# Reading a nanobody interface on a thioesterase domain

A glutamate on one of the target's strands meets the starting nanobody in two ways, through a backbone hydrogen bond and a salt bridge. Nearby lie leucine, isoleucine and methionine side chains. The target is a thioesterase domain-containing protein from Ferriphaselus amnicola.

Target sequence: MKFQGEIEYTITEHSSEHVLAEMPVRAGILNLDGVVNHGAILWFADACATLLAHGEDESTTAVEGFLTGISINADIVGNQRDGVLRALSKFIKNGSELNTVHTIITGTDEMLIADITTRYIVSK

Starting nanobody (VHH): EVQLQASGGGLVQAGGSLRLSCAASGRTSDIIATAWFRQAPGKEREFVTAILGNGGLASYTDSVKGRFTISRDNAKNTVYLEMNSLKPEDTAVYYCATNELSKGFRIRAAEDYAYWGQGTQVTVSS

The predicted pose of the binder on its target:
Amino acid sequence: MKFQGEIEYTITEHSSEHVLAEMPVRAGILNLDGVVNHGAILWFADACATLLAHGEDESTTAVEGFLTGISINADIVGNQRDGVLRALSKFIKNGSELNTVHTIITGTDEMLIADITTRYIVSK
Amino acid sequence: EVQLQASGGGLVQAGGSLRLSCAASGRTSDIIATAWFRQAPGKEREFVTAILGNGGLASYTDSVKGRFTISRDNAKNTVYLEMNSLKPEDTAVYYCATNELSKGFRIRAAEDYAYWGQGTQVTVSS
């Protein structure tokens, strides 16, 4: 059996302090049970968190622009079959060598879908 | 099971401040969200604020944004609500509540929260 999916999301706000994003729930991210694949949720959260950790200003990316993800910890406590998932990413720790980001994924009616923490090493 | 103890209420004059506490015991590792709700006499219980997840992201109802701050001390399993610039409209019984891990829940919906503390009265005089 082969799996093929398509993840589409939009960044709605990006600042030095947070990222907000939306991911429509479409057939390409549903699992065999017809709910959002957990991998899509993790991918969406990691994409938002890495965007936050890279920052807005590309002028600092030459030496310090390399991020290496070292961990993802997730509690996935909800799901849905349609609608839109929304992500909010904020720093727990924004250091010169280590970034830790907290991402909350919510769905319809602010249903809590996932609570995710990611950690990145910043290479110079 | 989670047990919650809310405290810190009292009588203050308008413009004053109070700090509420919600101490949790039992299976506290299962807590993802801790929320404060309030109920004024003759009114429905309404969402005030919640603190979410390991990173402590907060959600606030519009009427308290900029005046109330929710925070958490993980070492004490205690969530705090710092209430500043209090108004007579803030007079209510304040309740804290937490999720149950086995169920999804809407962050602002009181009926979706599984464990509740006893209320603490906040009275703001004009």

All structures and binding changes here are computed predictions, not observations. Residues are numbered sequentially along each chain, without an antibody numbering scheme. Each design modifies the running best, initially the starting nanobody. Changed residues always belong to the binder, and the residues they touch belong to the target.

## 1. Asn54→Met/Gly56→Ser/Phe105→Pro

In CDR2, Asn54 and Gly56 graze the target around His102. In CDR3, Phe105 lies against Leu112 and shares a backbone hydrogen bond with it.

The model suggests these changes may render the binder far less potent. No reliable pose emerges. Proline lacks a backbone NH and could disrupt the pairing with Leu112, though any of the three changes may contribute.

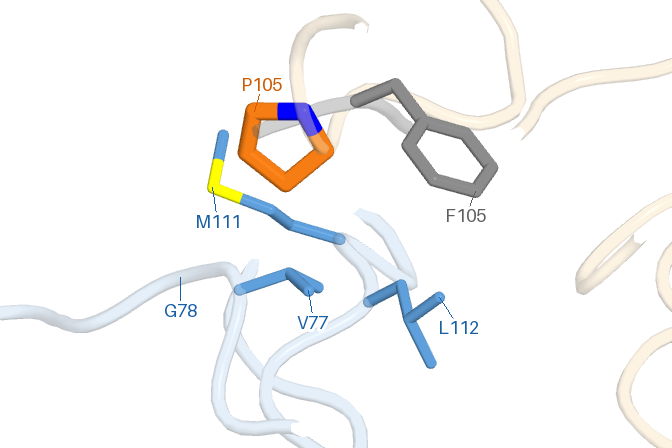
Phe105→Pro beside Met111 and Leu112, with the old side chain gray, the new one orange and target residues blue. Each close-up shows one of several predicted models, with close polar atoms joined by dashes; some don't hold up in repeat predictions, and the text doesn't count them.

## 2. Gly53→Tyr/Gly104→Thr

Gly53 in CDR2 brushes His102 and Asp115, and Gly104 in CDR3 brushes Val77 and Met111.

This pair is predicted to impair binding, and its placement is uncertain. Threonine branches close to the backbone and may strain the loop, but its effect cannot be separated from the tyrosine's.

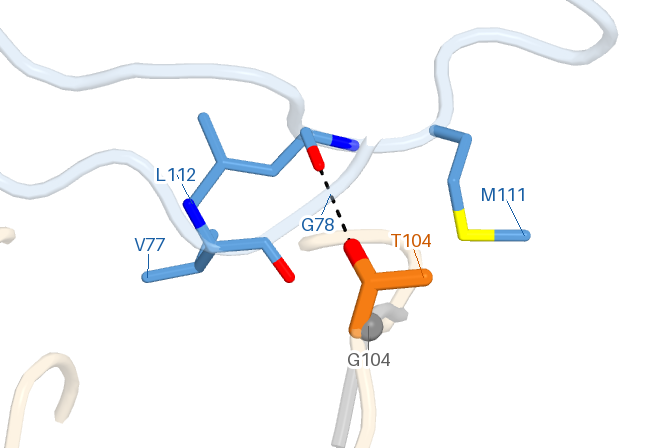
Gly104→Thr near Val77, Gly78 and Met111.

## 3. Ile107→Arg

Ile107 in CDR3 makes a backbone hydrogen bond with Glu110 and rests on Leu112.

Predicted binding deteriorates sharply, with no dependable pose. Although the target's Glu110 offers an opposite charge, arginine probably replaces a compact hydrophobic contact poorly.

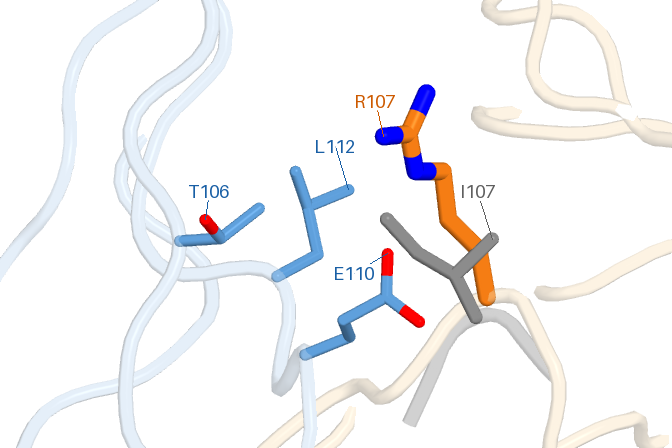
Ile107→Arg laid onto the earlier design's pose, near Thr106, Glu110 and Leu112.

## 4. Gly53→Lys/Gly55→His/Gly104→Asn

All three glycines touch the target lightly: Gly53 at His102 and Asp115, Gly55 at Ile92 and His102, and Gly104 at Val77 and Met111.

Together the changes may render the binder more potent, by prediction, and this becomes the running best.

His55 hydrogen-bonds to the Leu88 backbone and packs against Leu88, Lys90, His102, Thr103 and Ile104. Asn104 pairs backbones with Val77 and rests on Met111, while Lys53 finds no steady partner.

The pose also shifts. The binder's Ser59 gains a hydrogen bond to Glu110, and its Leu101 settles on Asp75 and Val77. Its Ile32, Leu57 and Arg106 lose contact with Asp75, His102 and Asp109, respectively. The gain may reflect this whole rearrangement.

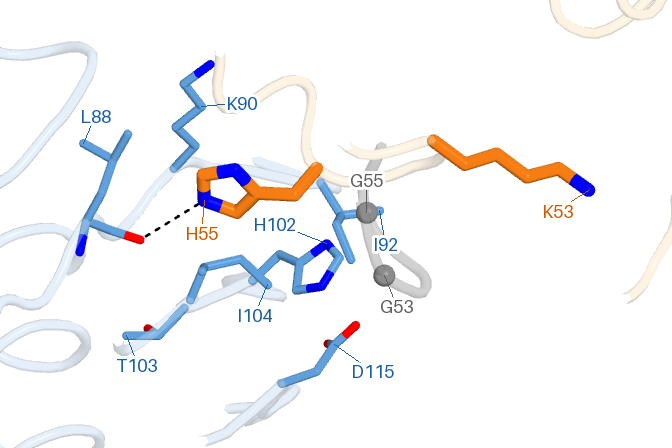
Gly55→His and Gly53→Lys, with Leu88, Lys90, His102, Ile104 and Asp115.

## 5. Leu101→Glu/Asn104→His/Phe105→Tyr

These CDR3 residues form a row of contacts: Leu101 with Asp75 and Val77, Asn104 with Val77 and Met111, and Phe105 with Leu112.

The combination is expected to impair binding severely, and the model cannot place it confidently. Repulsion between the new glutamate and the target's Asp75 is one possible cause.

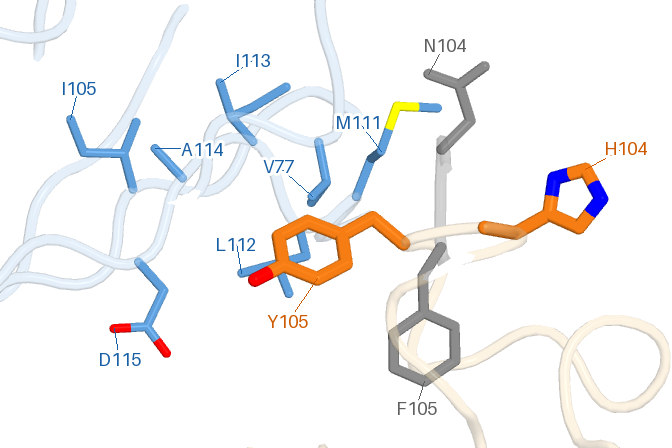
Phe105→Tyr and Asn104→His laid onto the earlier design's pose, near Val77, Met111 and Leu112.

## 6. Leu101→Ile/Asn104→Ile

Leu101 and Asn104 both meet Val77, one by packing and the other through its backbone.

Computed binding falls steeply, leaving no trustworthy pose. Both replacements branch at the first side-chain carbon, so shape may matter here more than hydrophobicity.

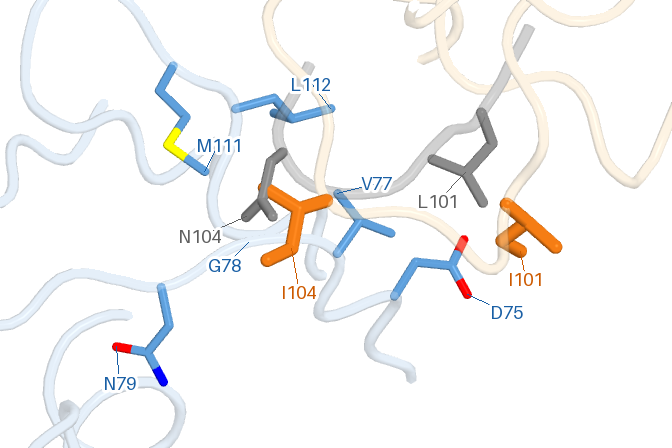
Asn104→Ile and Leu101→Ile near Asp75, Val77 and Met111.

## 7. Leu52→Arg/Leu101→Val/Phe105→Trp

Leu52 in CDR2 sits on Ile104, Leu101 on Asp75 and Val77, and Phe105 on Leu112.

The modelled binder is far less potent than the running best, and its pose is unresolved. Three hydrophobic side chains change charge or size at once, so no single cause stands out.

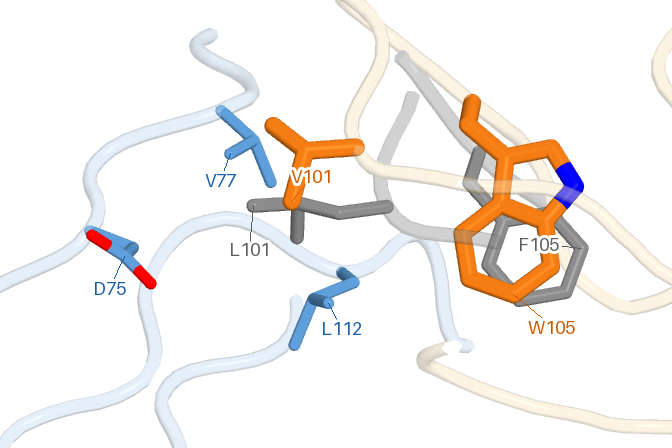
Phe105→Trp and Leu101→Val near Asp75, Val77 and Leu112.

## 8. Ser59→Lys/Phe105→Val

Ser59 in CDR2 hydrogen-bonds to Glu110, while Phe105 covers Leu112.

These changes greatly impair predicted binding and yield no convincing pose. Lysine may be too long to take over the serine's bond, and valine may not replace the ring's packing.

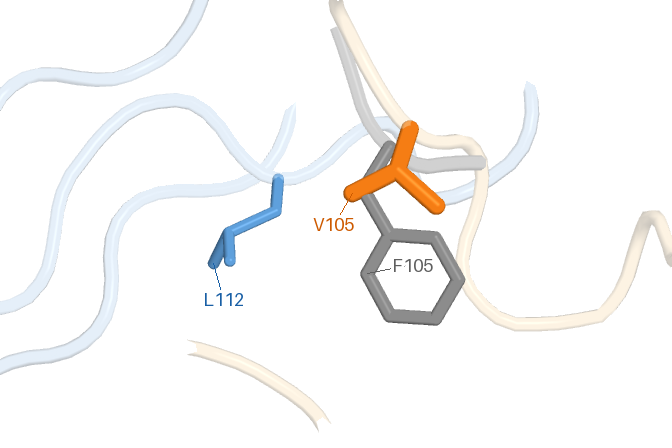
Phe105→Val beside Leu112.

## 9. Ile32→Trp/Asn104→Val

Ile32 in CDR1 now only skims Leu112. Asn104 holds Val77 and Met111.

Predicted binding deteriorates greatly, without a settled pose. Tryptophan could crowd the interface, or branched valine could distort CDR3.

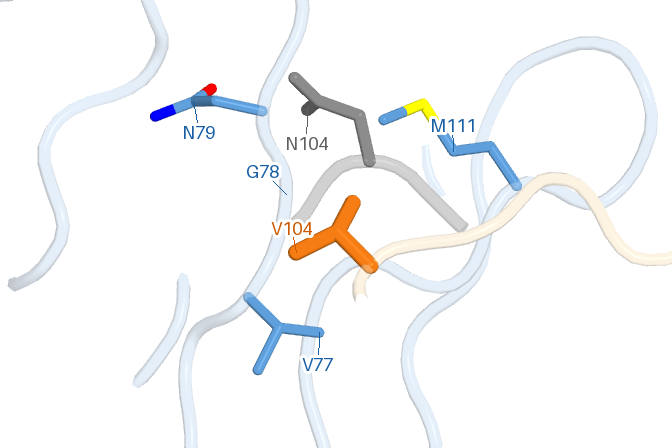
Asn104→Val near Val77, Gly78, Asn79 and Met111.

## 10. Leu57→Tyr

Leu57 in CDR2 lies against Leu88 and Ile104.

This change may render the binder more potent, according to the model, and it is carried forward. Tyr57 keeps both contacts, reaches Thr106 and Glu110, and hydrogen-bonds to the glutamate. Tyrosine plausibly suits this spot because its ring covers a hydrophobic patch while its hydroxyl can reach the acidic rim.

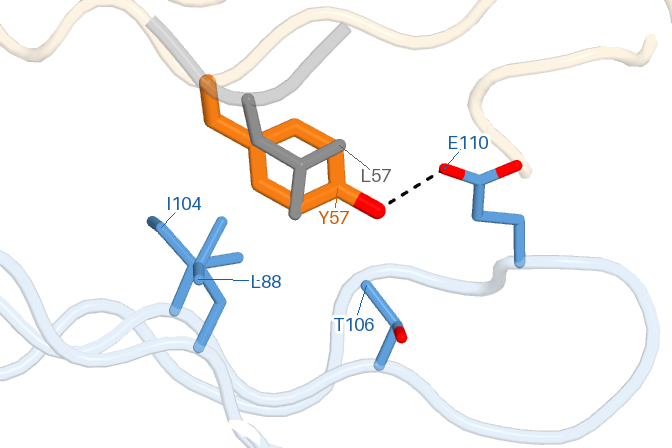
Leu57→Tyr with Leu88, Ile104, Thr106 and Glu110.

## 11. His55→Asn/Ser59→Asn/Leu101→Ser

In the running best, His55 packs only on His102. Ser59 bonds to Glu110, and Leu101 covers Asp75 and Val77.

The trio is predicted to impair binding badly, and no firm pose results. Small, polar serine probably cannot supply leucine's packing, though the asparagines may also matter.

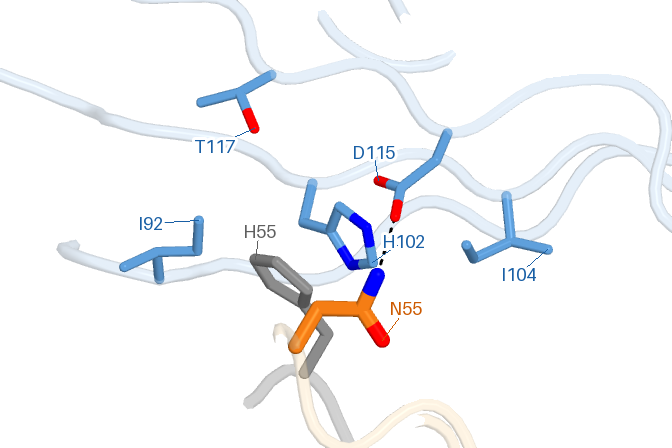
His55→Asn near Ile92, His102 and Ile104.

## 12. Lys103→Ser/Asn104→Gly

Lys103 in CDR3 grazes Val77. Asn104 pairs with that residue's backbone and leans on Met111.

Modelled binding declines. Ser103 still grazes Val77 and Gly104 keeps the backbone bond, but the Met111 contact disappears. This suggests that the asparagine side chain contributes, although the lysine's removal is not tested alone.

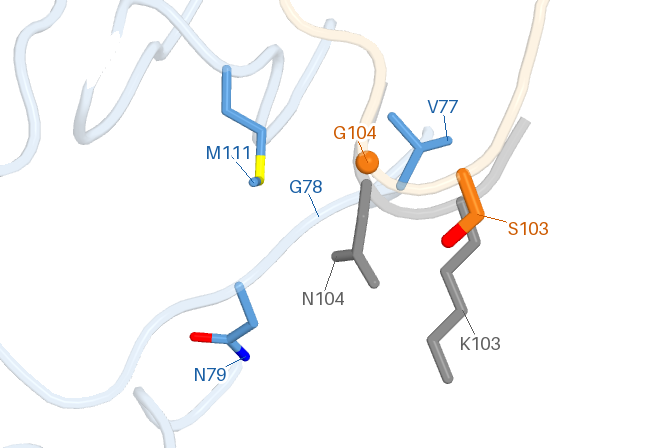
Asn104→Gly and Lys103→Ser near Val77 and Met111.

## 13. Asn54→Pro/His55→Gly

Asn54 has no steady target contact at this stage, and His55 rests on His102.

The pair is predicted to make the binder more potent, giving a new running best. Pro54 packs on Ile92 and His102, Gly55 makes no lasting contact, and the backbone of the binder's Gly56 gains a hydrogen bond to Lys90. Proline followed by glycine often favors a tight turn, which may position CDR2 better.

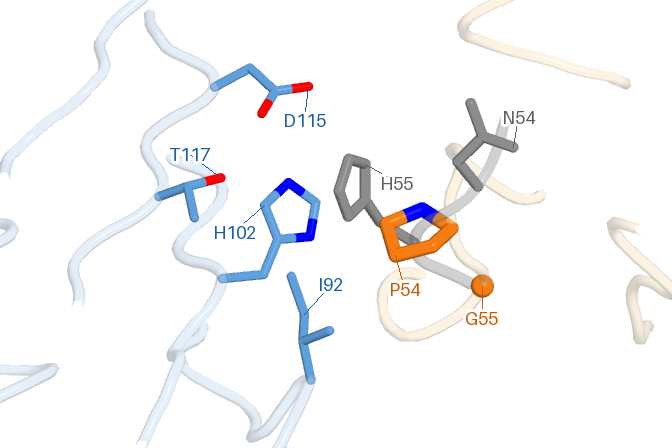
His55→Gly and Asn54→Pro near Ile92 and His102.

## 14. Leu52→Tyr/Leu101→Thr/Phe105→Val

Leu52 contacts Ile104, Leu101 contacts Asp75 and Val77, and Phe105 contacts Leu112.

The changes strongly impair computed binding, and the pose is uncertain. Two CDR3 side chains shrink while one in CDR2 grows, possibly spoiling the fit of both loops.

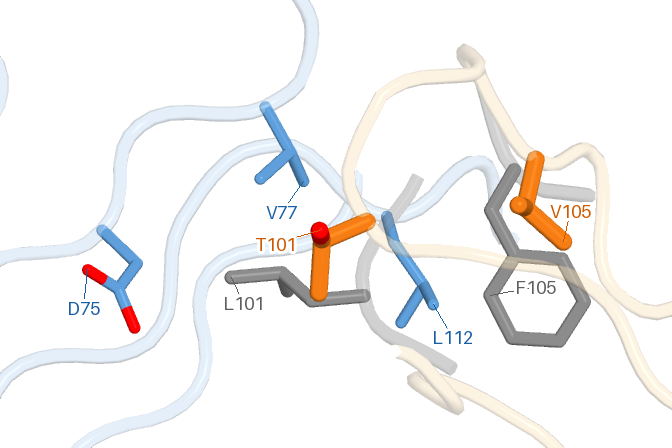
Phe105→Val and Leu101→Thr near Asp75, Val77 and Leu112.

## 15. Lys53→Ser/Pro54→Ile/Asp112→Asn

Lys53 brushes His102 and Asp115, and Pro54 packs on Ile92 and His102. The binder's Asp112, in CDR3, has no steady target contact.

Predicted binding deteriorates substantially. Ile54 keeps only His102, while Ser53 and Asn112 hold nothing steadily. The binder also loses Gly56's bond to Lys90, Tyr57's packing on Thr106 and Phe105's packing on Leu112. Without proline, the turn may relax and unsettle its neighbors, though the other changes could share responsibility.

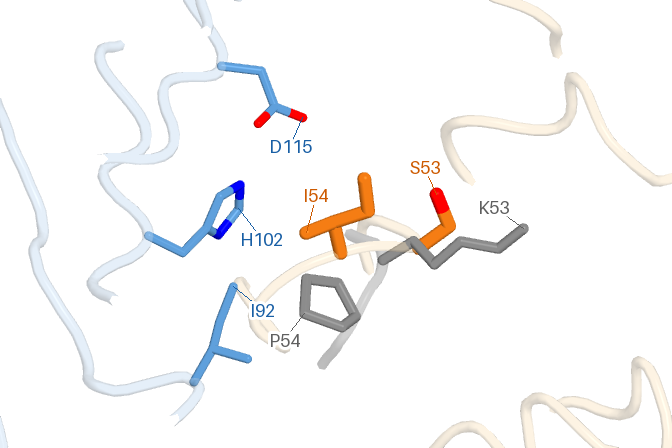
Pro54→Ile and Lys53→Ser near Ile92, His102 and Asp115.

## 16. Asn104→Phe

Asn104 makes its backbone bond with Val77 and packs on Met111.

Phenylalanine may render the binder far less potent, the model indicates. It keeps both contacts and adds Gly78, while the binder's Gly56 loses its bond to Lys90. The local contacts do not explain so large a drop. One possibility is that asparagine, like glycine, tolerates backbone angles that the other residues tried here resist.

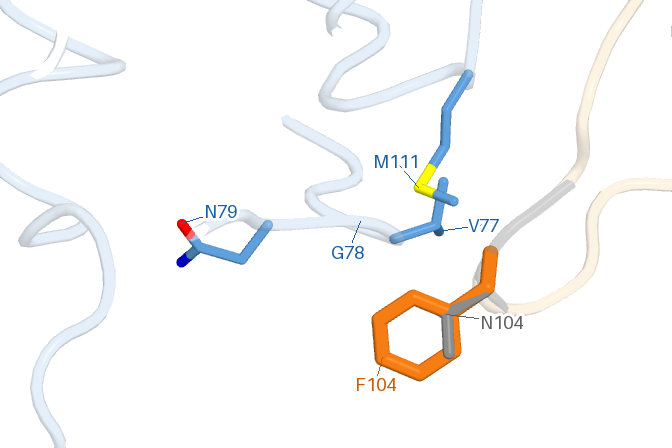
Asn104→Phe with Val77, Gly78, Asn79 and Met111.

## 17. Tyr57→Gly/Leu101→Lys/Phe105→Asp

Tyr57 spans Leu88, Ile104 and Thr106 and bonds to Glu110. Leu101 covers Asp75 and Val77, and Phe105 covers Leu112.

This set is expected to impair binding heavily, and no credible pose is found. Removing one ring and charging two hydrophobic positions probably strips packing from across the interface.

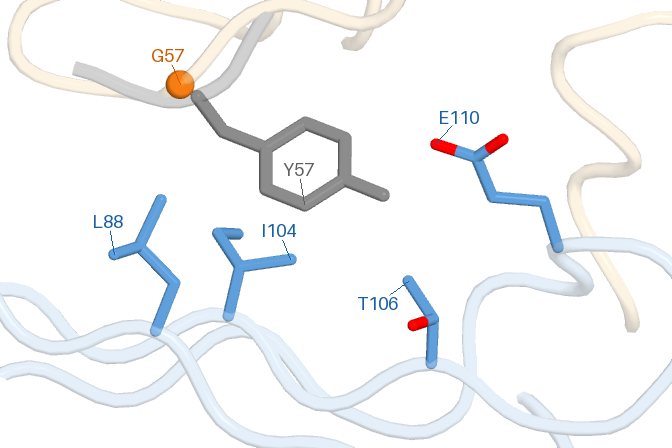
Tyr57→Gly laid onto the earlier design's pose, near Leu88, Ile104, Thr106 and Glu110.

## 18. Tyr57→Ser/Asn104→Gly

Tyr57 links the patch at Leu88 and Ile104 to Glu110, while Asn104 meets Val77 and Met111.

Computed binding worsens sharply, with no reliable placement. Serine keeps a hydroxyl but lacks tyrosine's reach and surface, which likely compounds the loss of the asparagine.

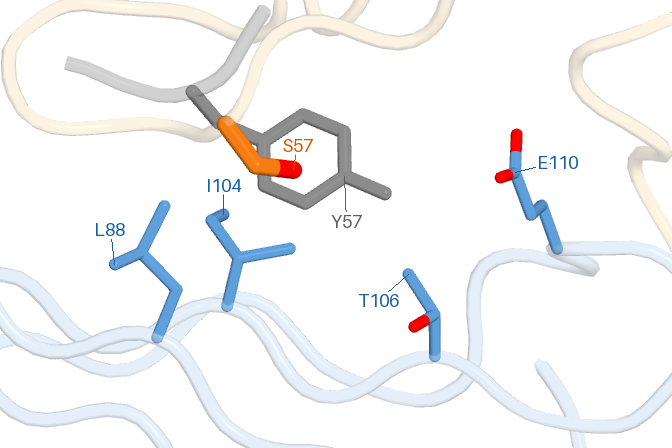
Tyr57→Ser near Leu88, Ile104, Thr106 and Glu110.

## What the target wants

Design 13 is the best overall, with a confidently modelled interface and far better predicted binding than the start. It carries Gly53→Lys/Asn54→Pro/Leu57→Tyr/Gly104→Asn, with position 55 back at glycine.

Final sequence: EVQLQASGGGLVQAGGSLRLSCAASGRTSDIIATAWFRQAPGKEREFVTAILKPGGYASYTDSVKGRFTISRDNAKNTVYLEMNSLKPEDTAVYYCATNELSKNFRIRAAEDYAYWGQGTQVTVSS

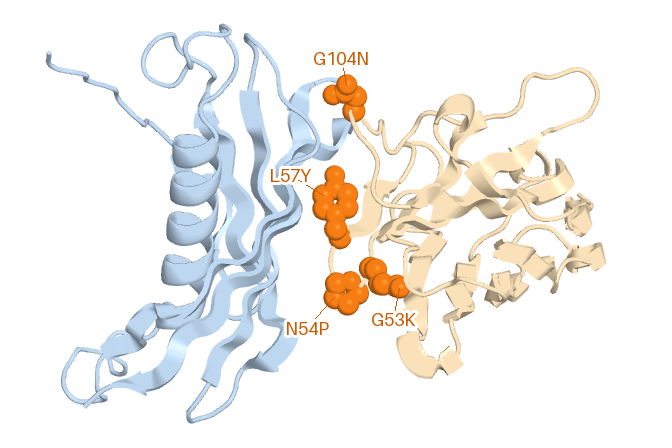
The whole final complex, with the target pale blue, the binder pale orange and side chains that differ from the start as orange spheres.

In CDR3, the predictions favor a backbone that pairs with the target at three points: Asn104 with Val77, Phe105 with Leu112, and Ile107 with Glu110. Around these, the binder's Leu101 covers Asp75 and Val77, its Phe105 ring covers Leu112, and its Asn104 and Arg106 rest on Met111. Every design that alters Leu101 or Phe105 fares far worse, though always with other changes present.

In CDR2, they favor leucine at 52 against the target's Ile104, a Pro54–Gly55 turn beside Ile92 and His102, and Gly56 bonding to Lys90. Position 57 suits a large ring with a polar tip. The target's Glu110 ties the two loops together, taking hydrogen bonds from the binder's Tyr57 and Ser59 and a salt bridge from its Arg108.

The predictions argue against arginine at binder position 107, bulky or branched side chains at 104, and small or charged replacements for the hydrophobic contacts at 57, 101 and 105.